# Side-chain replacements in a nanobody against YbjQ

The target was the UPF0145 protein YbjQ from Salmonella enteritidis PT4: MQFSTTPTLEGQSIVEYCGVVTGEAILGANIFRDFFAGIRDIVGGRSGAYEKELRKAREIAFQELGEQAKALGADAVVGIDIDYETVGKDGSMLMVSVSGTAVKTRR

The starting nanobody, numbered sequentially along its chain, was: QVQLVESGGGLVQAGGSLRLSCAASGFSIRYYPMGWYRQAPGKQRELVAAISLSDNTGYADFVEGRFTISRGNAKNTVYLQMNSLSVEDTAVYYCATATVSRGRYPEIYWGQGTQVTVSS

Computed backbone of the complex, before any changes:
């Protein structure tokens, strides 16, 4: 599965728009925050534990994106957007979200 | 629909072991942090253990190295291995997660709980 943030792929034509696909991962939630001290302690600076969780969350979100695109019979996902946001009631959760358009391509 | 179902509780003698299971349905546990809470009679619900997306684990101080949280992503199940149990561990144990239901805001989901009773 090919991923791109651009709306098109050089050297390939889009022959079908298969649909919008998404992927998400919850990086942390308030109900668990006291146990993930590495994540909790990164205010004002980056830590290795925080970076590892963030990178894992991105990998997981893209894996879900790709699984959805594959289920639609797509060759690629274009126009990909990545968001990091607080979600849930009163911002109780930290989420990585990815979205894009699943397409079939031809050379 | 998101559902969490705990099992593996029961009566055990002090010093014994139990393995709790939390079977998840309606979502894949690999995308979300998972954890265990407990509530003893007359006490507030307290966090016992949690596992992150990268399998980083955290435990309450009272666990004292006796419990291990893990997950089997292929079985969509979270586990709590409890060793060297004492009477103070007697409680209802709950599985919990924060997850996104299809087309909805993320919410906290709880199981129904499983009773653990440790006799002296």
């Amino acid at each position: 599965m090919q991923f791109s943030t651009t709306p098109t792929l050089e050297g390939q034509s889009i022959v079908e728009y298969c649909g919008v696909v998404t992927g998400e991962a919850i990086l942390g939630a308030n109900i668990f925050r006291d146990f993930f001290a590495g994540i909790r302690d990164i205010v004002g600076g980056r830590s290795g534990a925080y970076e590892k969780e963030l990178r894992k969350a991105r990998e997981i979100a893209f894996q879900e994106l790709g699984e959805q695109a594959k289920a639609l019979g797509a060759d690629a996902v274009v126009g990909i957007d990545i968001d990091y946001e607080t979600v849930g009631k009163d911002g109780s959760m930290l989420m990585v979200s990815v979205s894009g358009t699943a397409v079939k391509t031809r050379r | 629909q998101v559902q969490l179902v705990e099992s593996g509780g029961g009566l055990v003698q002090a010093g014994g072991s139990l393995r709790l299971s939390c079977a998840a349905s309606g979502f894949s546990i690999r995308y979300y942090p998972m954890g265990w809470y407990r509530q003893a009679p007359g006490k507030q619900r307290e966090l016992v253990a949690a596992i992150s997306l990268s399998d980083n684990t955290g435990y309450a101080d009272f666990v004292e190295g006796r419990f291990t949280i893990s997950r089997g992503n292929a079985k969509n199940t979270v586990y709590l291995q409890m060793n060297s149990l004492s009477v103070e561990d007697t409680a209802v144990y709950y599985c919990a997660t924060a997850t996104v239901s299809r087309g909805r805001y993320p919410e906290i989901y709880w199981g129904q709980g499983t009773q653990v009773t440790v006799s002296s």

Nobody measured binding here; every structure and outcome came from a computational prediction.

1. The first mutant, M34I/L53Y/G58K, put a branched side chain into the binder's CDR1, and a ring and a positive charge into CDR2. The original residues had no assignable partners, since the starting nanobody had no reliable placement on YbjQ. Owing to these replacements, the predicted complex grew neither stronger nor weaker. Its geometry stayed uncertain, and the starting sequence remained the working design.

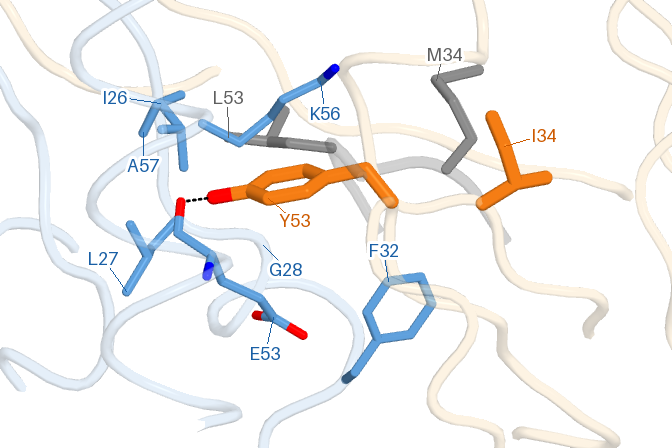
L53Y and M34I are shown with target Ile26, Phe32 and Lys56, with old side chains in gray, new ones in orange and target residues in blue. The close-ups each come from a single predicted structure, whose polar contacts are dashed; some don't hold up in repeat predictions, and the text doesn't count them.

2. S52N/L53M/S54D gave three adjacent CDR2 positions, none with known contacts, an amide, a flexible thioether and an acid. Relative to the working design, this mutant was expected to bind just as poorly. No dependable interface emerged.

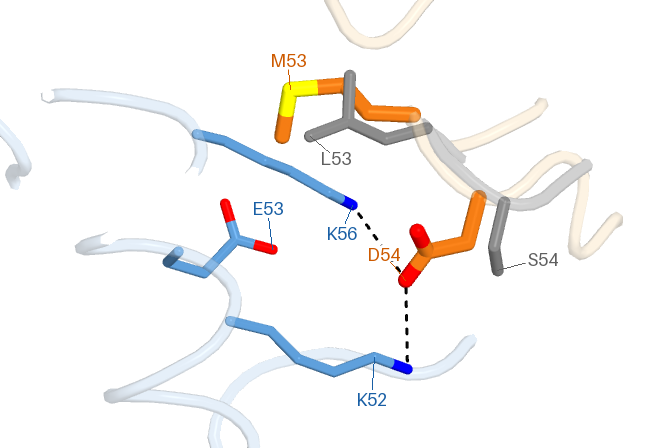
L53M and S54D appear with target Lys52, Glu53 and Lys56, the old binder overlaid on the new pose.

3. A50V enlarged a small hydrophobic side chain at the start of CDR2. With A50V applied, modelled binding stayed poor. Two extra methyl groups did not settle the nanobody on the target.

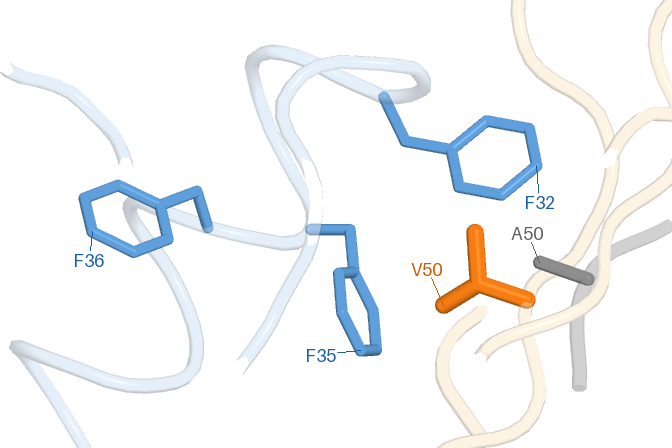
A50V is shown with target Phe32, Phe35 and Phe36.

4. R30S exchanged a long, positive CDR1 side chain, with no established partner, for a short polar one. Swapping in serine left predicted binding about the same and the placement unresolved, so Arg30 stayed.

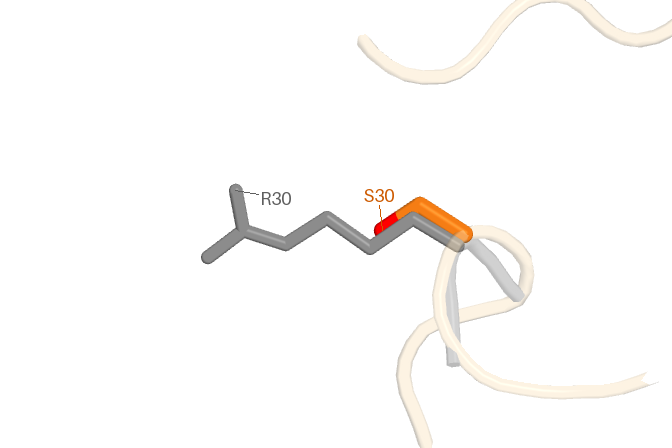
R30S appears with the old binder overlaid on the new pose and no target residue near enough to draw.

5. R30T put threonine, polar like serine but branched, at the same position. Here's what it did to predicted affinity: it left it equally low. Removing this charge was apparently insufficient to define an interface.

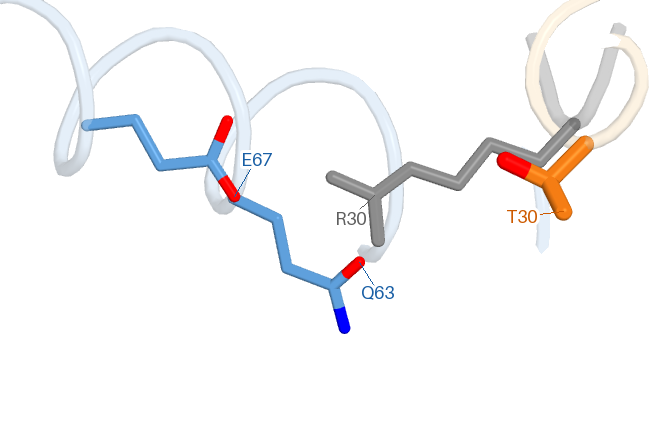
R30T is shown with target Gln63 and Glu67.

6. L53W replaced the CDR2 leucine with the largest aromatic side chain. The modelled complex owed no improvement to it and remained as poor as before. The added surface found no trustworthy resting place.

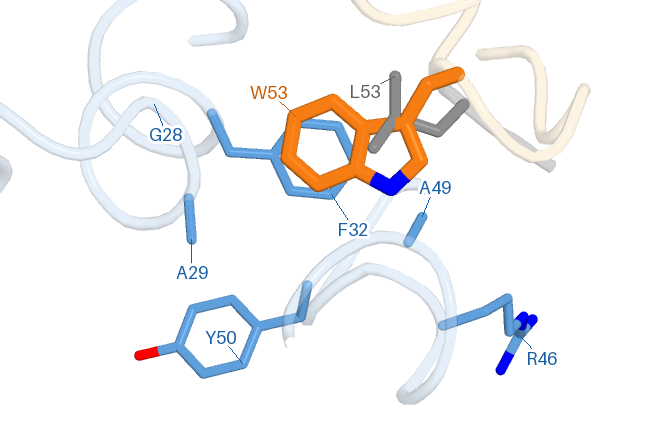
L53W appears with target Phe32, Arg46 and Tyr50, the old binder overlaid on the new pose.

7. G58V traded a flexible CDR2 glycine for a residue that restricts the backbone. Relative to the working design, it was predicted to bind equally poorly, again without contacts firm enough to interpret.

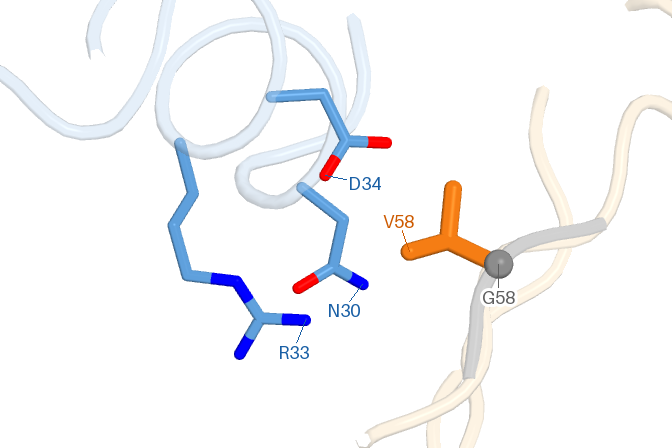
G58V appears with target Asn30, Arg33 and Asp34, the old binder overlaid on the new pose.

8. I51Y/L53H/I108S made two aliphatic positions in CDR2 and one in CDR3 more polar. With all three applied, computed binding remained just as weak. The nanobody's position was still in doubt.

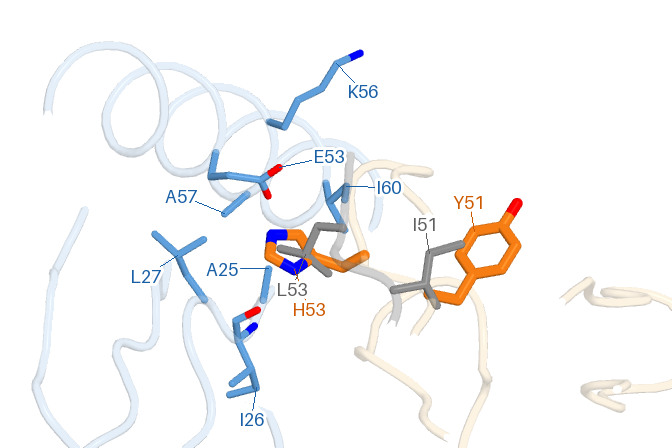
L53H and I51Y are shown with target Ile26, Leu27, Lys56 and Ile60.

9. P33V replaced a rigid CDR1 proline with a small branched residue, restoring a backbone NH. Swapping in valine left an equally poor predicted binder with no settled orientation. The working design was still the starting sequence.

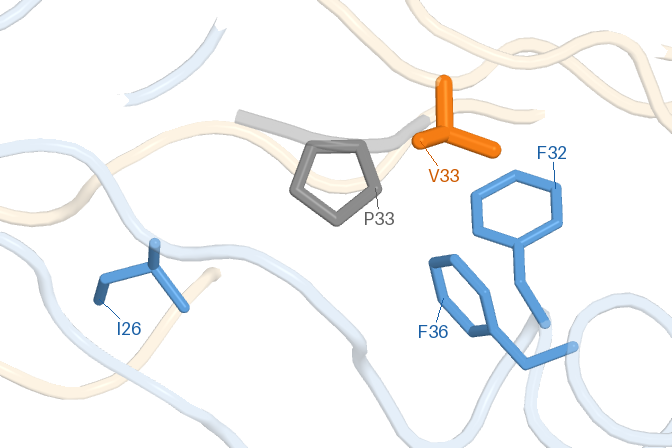
P33V is shown with target Ile26, Phe32 and Phe36.

10. S54A removed the hydroxyl from a CDR2 serine whose partners were unknown. Here's what that did: it raised predicted affinity slightly, and Ala54 was carried forward. The placement remained too uncertain for contacts to explain the gain.

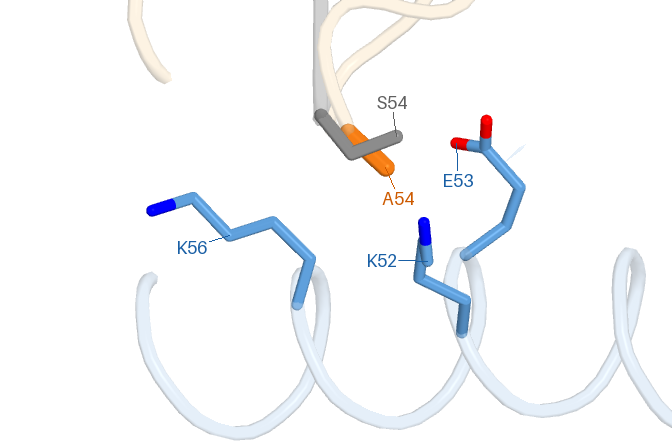
S54A is shown with target Lys52, Glu53 and Lys56.

11. S52I/A54E/Y59F removed two CDR2 hydroxyls and replaced the new alanine with an acid. Owing to these replacements, the predicted complex weakened, and they were dropped. Neither design had a reliable interface, so the cause was unclear.

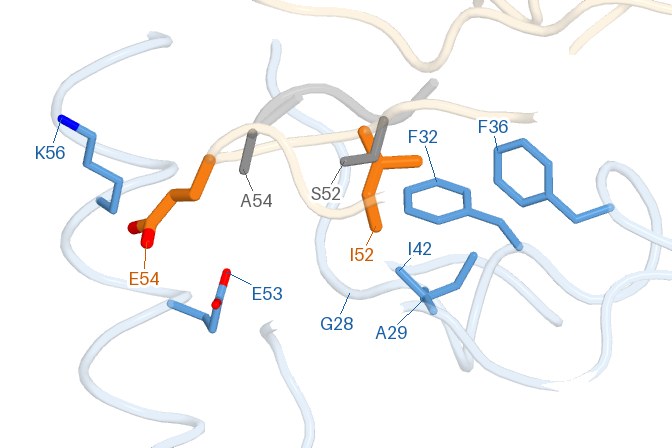
S52I and A54E are shown with target Phe32, Phe36, Glu53 and Lys56.

12. Y31R exchanged a CDR1 tyrosine without assignable contacts for a positively charged arginine. Relative to the working design, its predicted binding was stronger, and it was kept. A defined interface now appeared. Binder Arg31 formed salt bridges with target Glu24 and Glu64, lay against Ile60 and Glu64, and hydrogen-bonded to the Glu24 backbone, while its own backbone bonded to that of target Ile26. Arginine likely anchored the loop by offering this acidic patch a charge that tyrosine lacked.

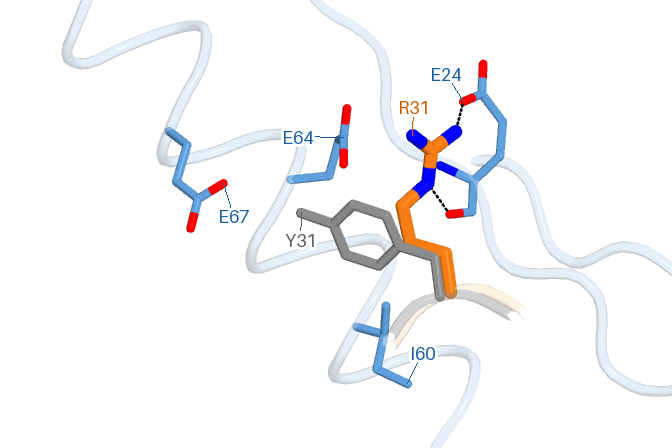
Y31R is shown with target Glu24, Ile60, Glu64 and Glu67.

13. R31F/A54S/Y105F altered all three loops. Arg31 had held those salt bridges, and Ala54 had rested against target Lys52, Glu53 and Lys56, its backbone hydrogen-bonded to Glu53. In CDR3, Tyr105 had touched target Gly88. With these replacements applied, predicted binding was reduced, and the working design stood. The mutant could no longer be placed reliably. Losing the arginine's charge was a plausible cause, consistent with tyrosine's showing there, although the other two replacements could have contributed.

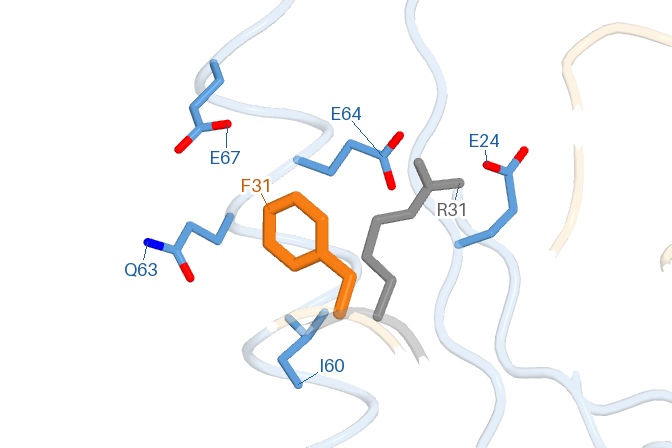
R31F is shown with target Glu24, Ile60, Glu64 and Glu67.

14. R30S/Y32N/P33I changed CDR1 on both sides of Arg31. Arg30 had formed a salt bridge with target Glu67, Tyr32 had leaned on target Ile26, and Pro33 had met target Ile26, Gly28 and Phe32. Swapping in the trio left a far stronger predicted binder, which became the working design. Ser30 only grazed target Ile60 and Asn32 had no lasting partner, but Ile33 nestled against target Leu27, Gly28, Phe32 and Phe36. Arg31 took over the Glu67 salt bridge and gave up its hydrogen bonds to the target backbone. Binder Tyr37 gained packing against target Ile31, as did binder Leu53 against target Lys56, while binder Ala50 lost target Phe36. Isoleucine may have fitted the hydrophobic patch better while smaller neighbours let the loop shift, but no replacement could be credited alone. R30S and the similar P33V had not helped singly, though both were tried before a defined interface existed.

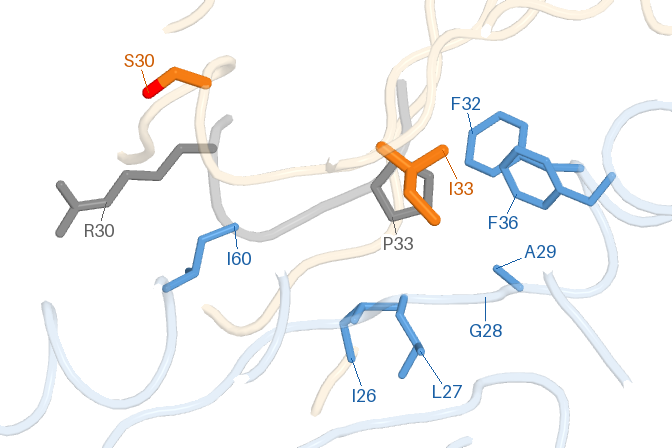
P33I and R30S are shown with target Leu27, Gly28, Phe32, Phe36 and Ile60.

15. N56G removed a CDR2 side chain that had touched target Ile39 and hydrogen-bonded to target Glu53. Here's what it did: it kept predicted affinity about the same, and it was not adopted. Gly56 merely brushed target Phe35 and Glu53. Elsewhere, binder Arg31 gained a salt bridge to target Glu64 and binder Leu47 reached target Asp34, while Ile33 lost target Phe36. The gains may have offset the losses, or the asparagine may have added little because other CDR2 residues also bonded to Glu53.

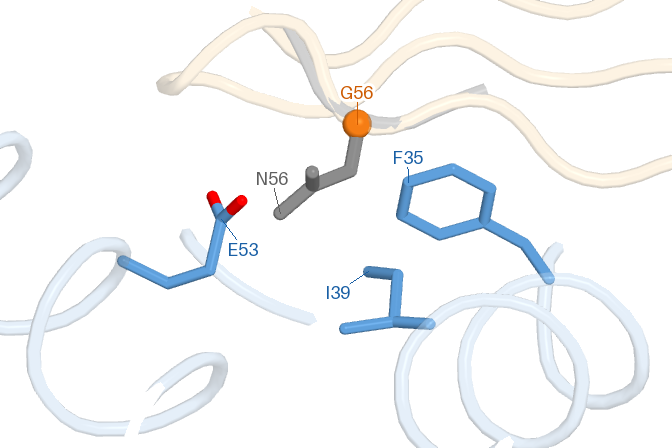
N56G is shown with target Phe35, Ile39 and Glu53.

16. S52K/A54E/V100K introduced three charges. In CDR2, Ser52 had touched target Phe36 and hydrogen-bonded to Glu53, while Ala54 had sat against target Lys52 and Glu53. In CDR3, Val100 had only skimmed target Glu24, Ile26 and Met95. Owing to these replacements, the modelled complex weakened, and they were discarded. Lys100 made salt bridges with target Glu24 and Glu64, and Arg31 also gained one with Glu64. However, binder Lys52 lay against Phe36 and Glu53 without serine's hydrogen bond, and binder Glu54, now touching target Lys56, kept its backbone bond to the like-charged Glu53. Binder Asn56 lost its bond to Glu53, and binder Ile108 lost target Met93. Long, charged side chains in CDR2 perhaps cost more than the salt bridges repaid, though their separate effects were unknown.

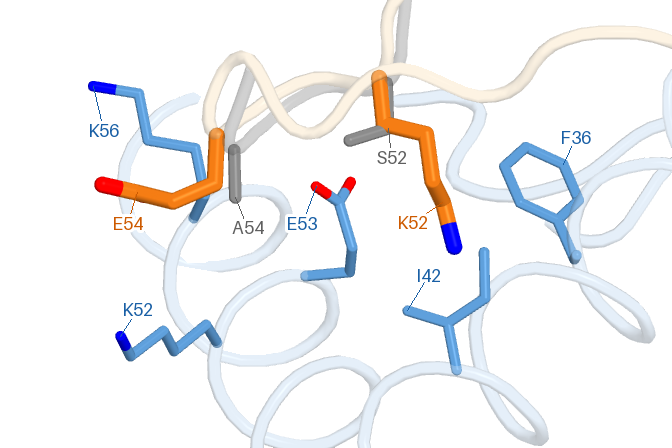
A54E and S52K are shown with target Phe36, Lys52, Glu53 and Lys56.

17. P106S replaced a CDR3 proline that had rested on target Ile26 and Val87. Relative to the working design, it was expected to bind about the same, so proline stayed. Ser106 kept only Val87, while binder Ile33 and Ile108 lost target Phe36 and Met93, respectively. In return, binder Ala50 reached Phe36, Arg31 touched target Glu64, and binder Arg102 formed a salt bridge with target Glu24. These exchanges seemingly balanced out.

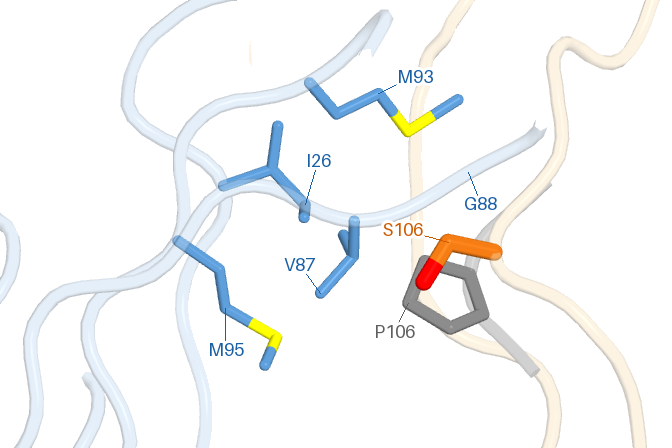
P106S is shown with target Ile26, Val87 and Met93.

The best design was mutant 14, which carried R30S/Y31R/Y32N/P33I/S54A. It was predicted to bind far better than the start, with moderate confidence in its interface.

Its sequence was: QVQLVESGGGLVQAGGSLRLSCAASGFSISRNIMGWYRQAPGKQRELVAAISLADNTGYADFVEGRFTISRGNAKNTVYLQMNSLSVEDTAVYYCATATVSRGRYPEIYWGQGTQVTVSS

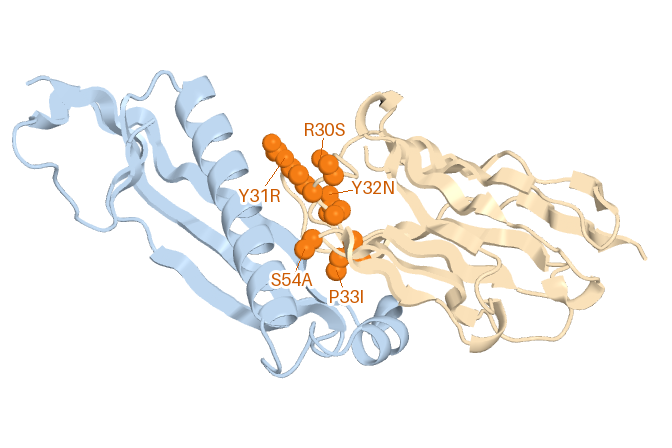
The final complex shows the target in pale blue and the binder in pale orange, with side chains that differ from the start as orange spheres.

So what did YbjQ want from a binder? In CDR1, the predictions favored arginine at position 31, beside target Ile60 and the neighbouring glutamates; this was the clearest gain from a single replacement. They also favored hydrophobic Ile33 against target Leu27, Phe32 and Phe36, at least in company with the small, polar Ser30 and Asn32.

In CDR2, they favored compact residues around target Glu53, which accepted hydrogen bonds from the binder's Ser52 hydroxyl and the backbones of Leu53 and Ala54. The Leu53 side chain covered target Leu27, Lys56, Ala57 and Ile60. Largely hydrophobic residues inherited from the start completed the modelled interface: binder Tyr37, Leu47 and Ala50 met the target helix bearing Ile31, Phe32 and Phe35, while binder Ala98 and Ile108 met target Met93. Binder positions 56 and 106 each tolerated a smaller residue.

The predictions disfavored combinations that put an aromatic ring in place of Arg31, or paired a bulky residue at binder position 52 with glutamate at 54. Extra salt bridges did not ensure better predicted binding when hydrogen bonds around target Glu53 were lost.